A nanobody against a Bacteroidota ester cyclase

The surface this nanobody covered was one face of a helix, where hydrophobic side chains sat beside a lysine and a glutamate, together with two flanking polar loops. The target was an ester cyclase from Bacteroidota. All structures and binding outcomes here were computed, and none was checked by experiment.

Target: MEKEDNGVVKALTKQEINTIERFYAAWNLKKPEVLDEICMPDWKDIPLAPQQEDNPKGLQAIMKFLFELCPDIEIVIHEIFGSHERAAVRASMQFTHVNEIMGIAPTNKKVTVALHEFHYLKNGKLTHTWHLEDWFGLVMQSKQ

Starting nanobody: EVQLVESGGGLVQAGGSLRLSCVASGITVEDSLLAWYRQPPGNERDWVATIFEQFTVYADSVKGRFTVSRDNAKNTLYLQMNSLEPEDTATYYCWDNRNRIWGQGTLVTVSS

Nanobody positions are numbered straight along the chain, without an antibody numbering scheme. In the starting model, binder L33 in CDR1 and T50, F52, F55 and V57 in CDR2 surrounded target F65. Binder T56 hydrogen-bonded to target Q51, binder N97 in CDR3 bonded to target N99 and the backbone of E68, and framework W47 lay against target E100. Each round edited the best design so far, the incumbent.

The first round made F55I in CDR2, where the phenylalanine had rested on target Q51, A61, I62 and F65. The binder was predicted to bind far worse. Isoleucine kept the three helix contacts but lost Q51, suggesting that it took the longer, flat ring to span helix and loop.

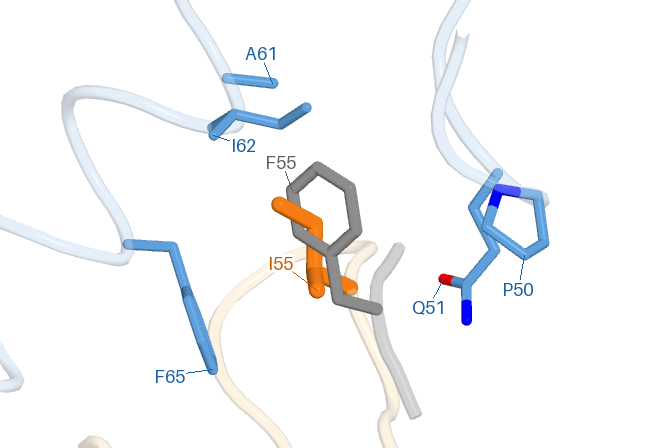
Binder edit F55I near target Q51, A61, I62 and F65, with the old side chain gray, the new one orange and target residues blue. Here and below, any dashes link polar atoms that lie close in one sampled model; a bond that most other predictions lack is treated as absent in the text.

R98M replaced a CDR3 arginine that formed a salt bridge with target E68. What followed was a large impairment in predicted binding. The variant could not be placed reliably on the target, perhaps because it gave up a polar partner for the glutamate and gained nothing elsewhere.

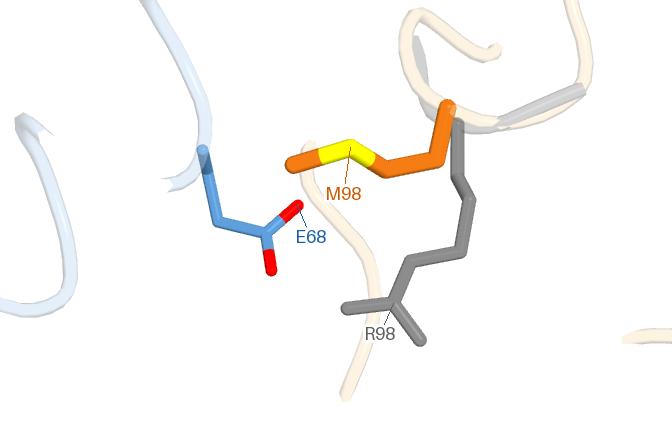
R98M overlaid on the incumbent's pose, beside target E68.

E53T+F55L changed both the CDR2 glutamate paired with target K64 and the ring spanning target Q51 and the helix. Against the incumbent, it was expected to lose heavily. No trustworthy binding mode emerged, and either the missing charge or the missing ring could have been responsible.

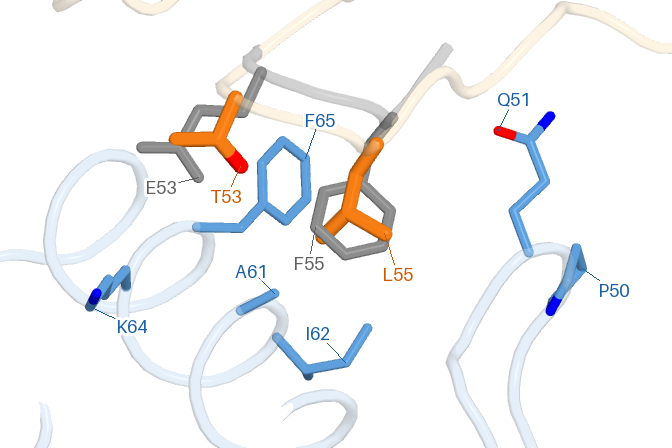
E53T+F55L with target Q51, A61, I62, K64 and F65.

Next came L33I+F55M. Binder L33 had lain against target F65, E68 and L69, and F55 touched F65 too. The variant was predicted to lower affinity sharply, and its position on the target was uncertain. Both replacements were hydrophobic, so shape probably mattered here, though their effects could not be separated.

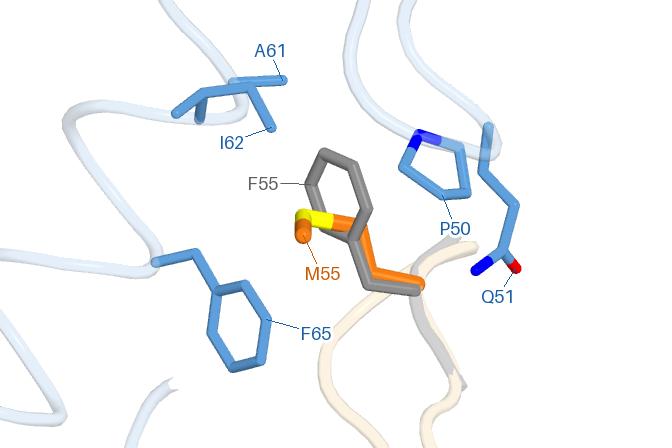
F55M overlaid on the incumbent's pose, near target Q51, A61, I62 and F65.

F52S+E53D altered the CDR2 ring lying across target K64, F65 and E68, and the neighboring salt bridge to K64. The result was much poorer predicted binding, with no convincing complex. Serine offered little packing surface, and aspartate kept the charge on a shorter arm; either might have cost the fit.

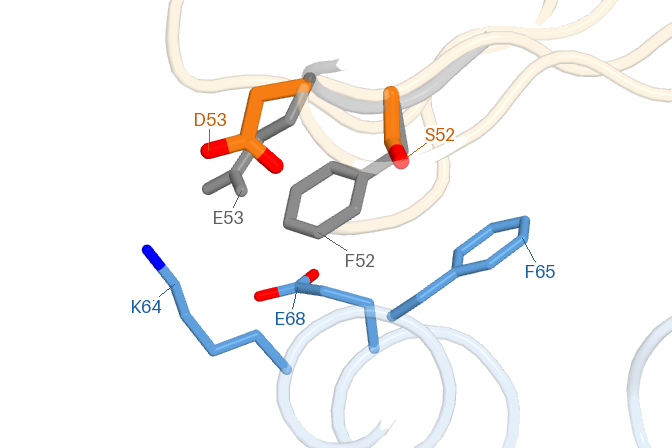
F52S+E53D overlaid on the incumbent's pose, with target K64, F65 and E68.

F55L+T56Q edited two residues that met target Q51, the first by packing and the second through hydrogen bonds, one involving backbone. Modelled binding was far worse, and the docking was unreliable. The pair may have loosened the hold on that loop from two sides.

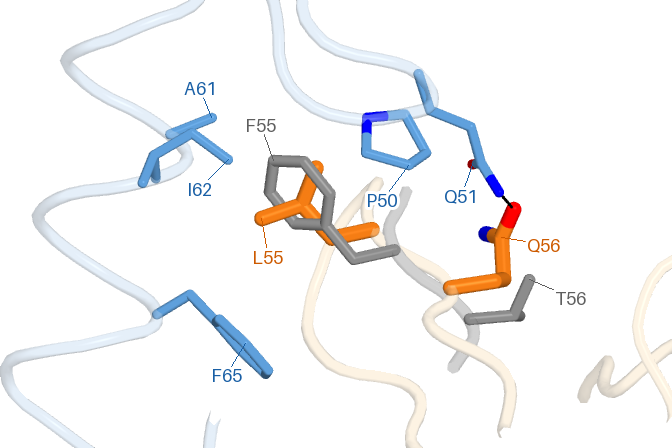
F55L+T56Q near target Q51, A61, I62 and F65.

Q54N shortened a CDR2 glutamine that only grazed target Q51 and A61. The predicted effect was an impairment, though a less severe one. Asparagine still brushed Q51 but no longer reached A61. So faint a contact hardly explained the loss, and a change in the loop's preferred shape was also possible.

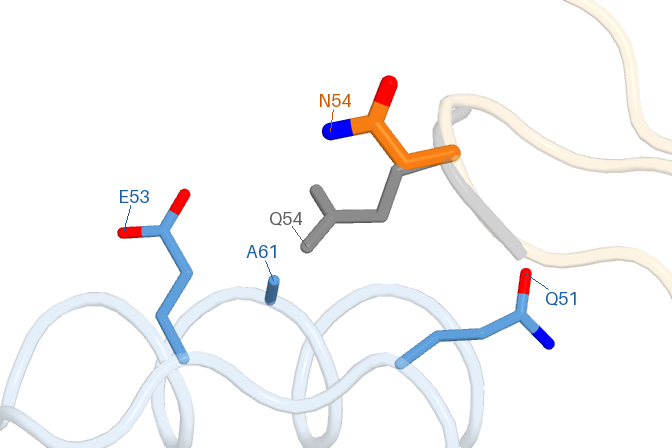
Q54N beside target Q51, E53 and A61.

F52I changed only the ring that covered target K64, F65 and E68. It was predicted to lose to the incumbent by a wide margin and found no dependable pose. A branched aliphatic group probably could not replace a broad face laid over F65 and the carbon stems of its charged neighbors.

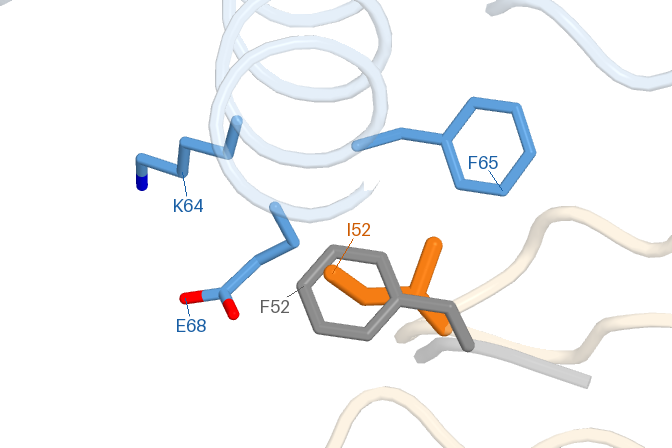
F52I with target K64, F65 and E68.

F52P put proline in place of the same ring over those three helix residues. Computed affinity fell steeply, and the binder's placement was again unresolved. Like serine and isoleucine, proline lacked an aromatic face, and it may also have strained the CDR2 backbone.

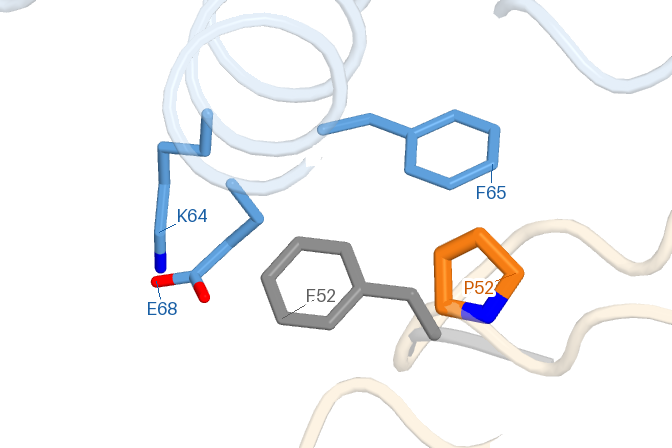
F52P overlaid on the incumbent's pose, near target K64, F65 and E68.

L33H replaced the CDR1 leucine nestled against target F65, E68 and L69. Predicted binding was much poorer, with no credible arrangement of the two proteins. A rigid, polar imidazole was probably a bad match for the hydrophobic patch formed by F65 and L69.

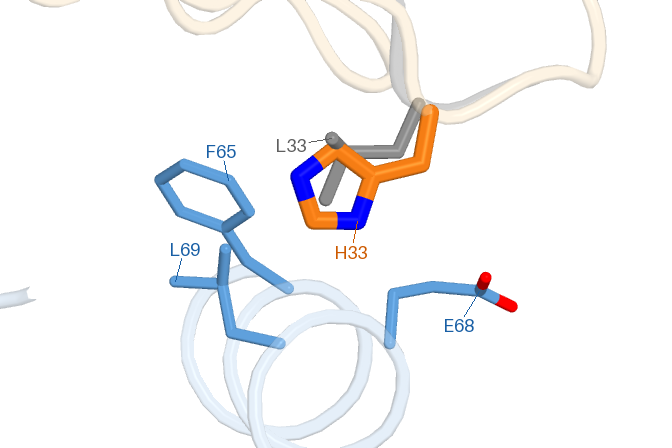
L33H overlaid on the incumbent's pose, with target F65, E68 and L69.

Q54P returned to the glutamine that skimmed target Q51 and A61. The binder was expected to bind about equally well, so the incumbent stayed. Proline kept both light contacts. The glutamine's amide therefore seemed dispensable, and proline may have suited the turn better than asparagine had.

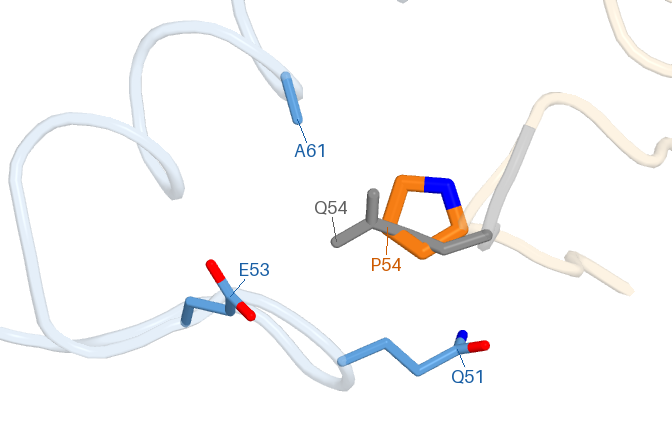
Q54P beside target Q51, E53 and A61.

T50F+R98H changed a CDR2 threonine that packed on target F65 and the arginine paired with target E68. Predicted binding was enhanced, and this variant became the incumbent. Binder F50 now reached target L69, N99 and E100, while H98 only grazed E68. The wider packing may have outweighed the lost salt bridge, but neither edit was tried alone.

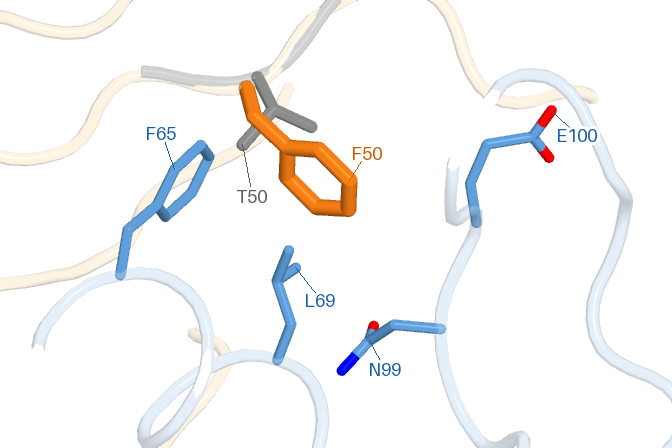
T50F with target F65, L69, N99 and E100.

On this new background, L33W+F55M replaced the leucine on target F65, E68 and L69 and the ring on target Q51, A61, I62 and F65. It was expected to lose badly, and no reliable complex was found. Tryptophan may have crowded the helix, but every earlier replacement of F55 had also accompanied a large drop.

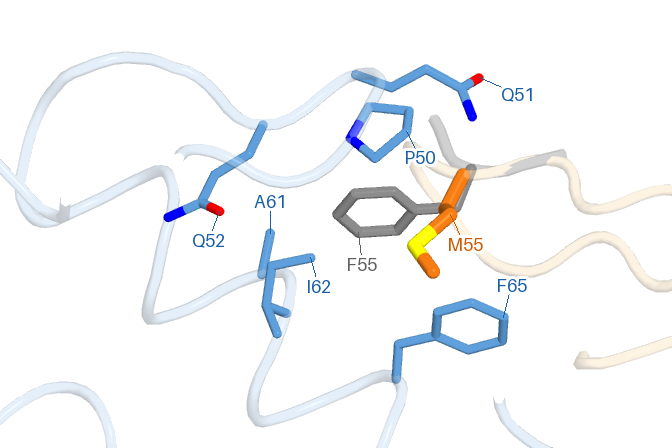
F55M overlaid on the incumbent's pose, near target Q51, A61, I62 and F65.

L33R+E53R changed that same leucine on the target helix along with binder E53, which by now made only slight contact with target K64. The pair was predicted to lower affinity greatly and left the pose in doubt. One arginine plausibly pushed charge into a hydrophobic patch, while the other may have repelled K64.

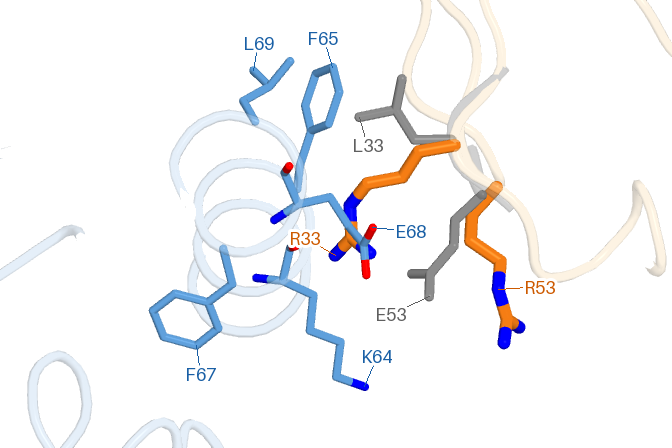
L33R+E53R overlaid on the incumbent's pose, with target K64, F65, E68 and L69.

F50I+F55Y edited the binder ring on target L69, N99 and E100 and the one between target Q51 and the helix. Computed binding was far poorer, without a well-defined pose. Isoleucine may have been too short to reach the loop, or the added hydroxyl may have lacked room at position 55.

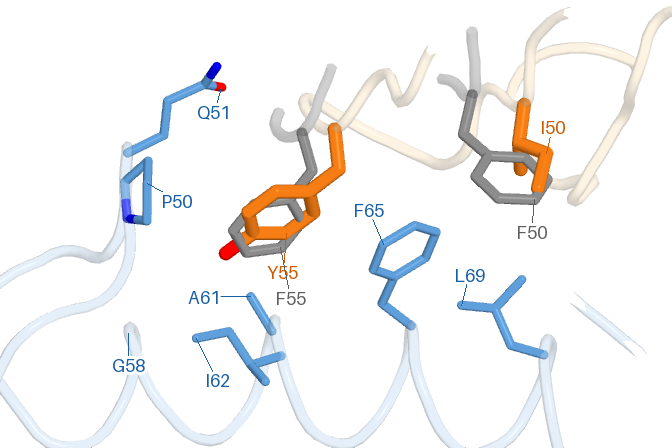
F50I+F55Y with target Q51, A61, I62, F65 and L69.

F50Y added a hydroxyl to the ring resting on target L69, N99 and E100. The binder was predicted to bind better, and this became the incumbent. Y50 packed on target F65, L69 and E100 and hydrogen-bonded to the E100 backbone. Tyrosine probably suited this boundary because its ring could cover the helix while its polar tip engaged the loop.

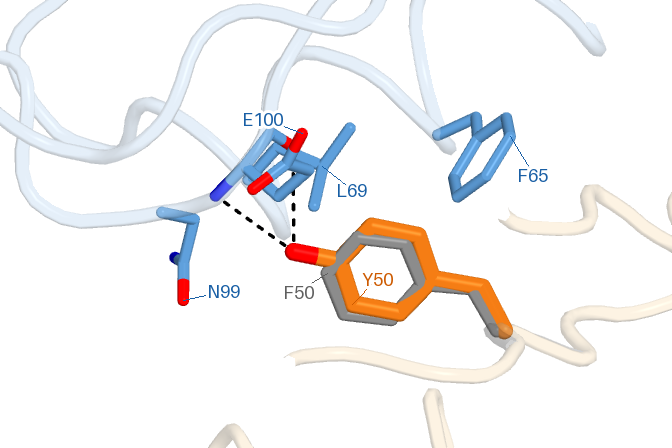
F50Y with target F65, L69, N99 and E100.

W95T replaced a CDR3 tryptophan that had only marginal contact with target N99. A large impairment in predicted binding followed, and the complex could not be modelled with confidence. The contacts did not explain this; the tryptophan may have supported the nanobody's own binding surface.

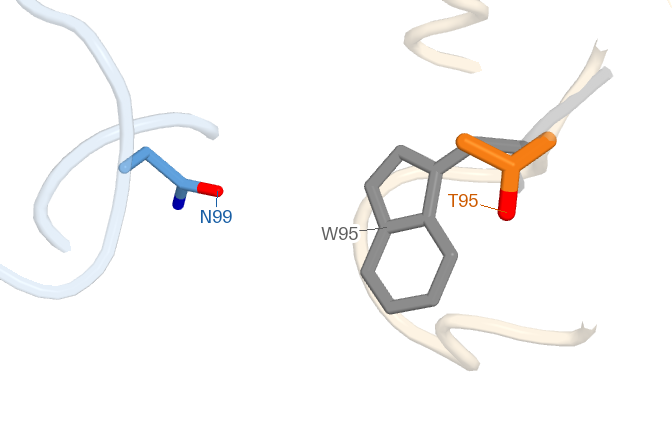
W95T beside target N99.

The best design overall carried T50Y+R98H relative to the start. It had better predicted binding than the starting nanobody and a confidently modelled interface.

Final nanobody: EVQLVESGGGLVQAGGSLRLSCVASGITVEDSLLAWYRQPPGNERDWVAYIFEQFTVYADSVKGRFTVSRDNAKNTLYLQMNSLEPEDTATYYCWDNHNRIWGQGTLVTVSS

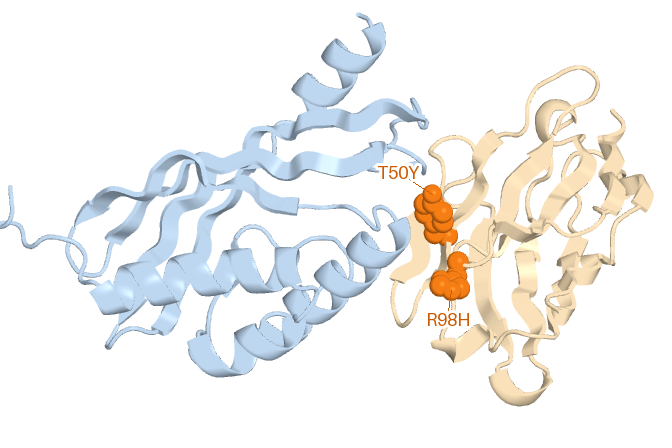
The whole final complex, with the target pale blue, the binder pale orange and side chains that differ from the start as orange spheres.

For this target, the predictions favored close hydrophobic packing around F65, supplied by binder L33, V57 and three aromatic rings. They favored phenylalanine at binder position 52 across target K64, F65 and E68, phenylalanine at 55 between the helix and target Q51, and tyrosine at 50 reaching the backbone of target E100. Around that core, the best model kept binder W47 against target E100, T56 hydrogen-bonded to target Q51, and N97 bonded to target N99 and the E68 backbone. Neither starting salt bridge survived in it, although removing the binder's R98 charge on its own with methionine was costly.

The predictions argued against trading the rings at binder 52 or 55 for aliphatic side chains, and against histidine at 33, where no variant lacking leucine fared well. They also advised care with lightly touching residues: binder position 54 accepted proline but suffered with asparagine, and W95 was best left in place.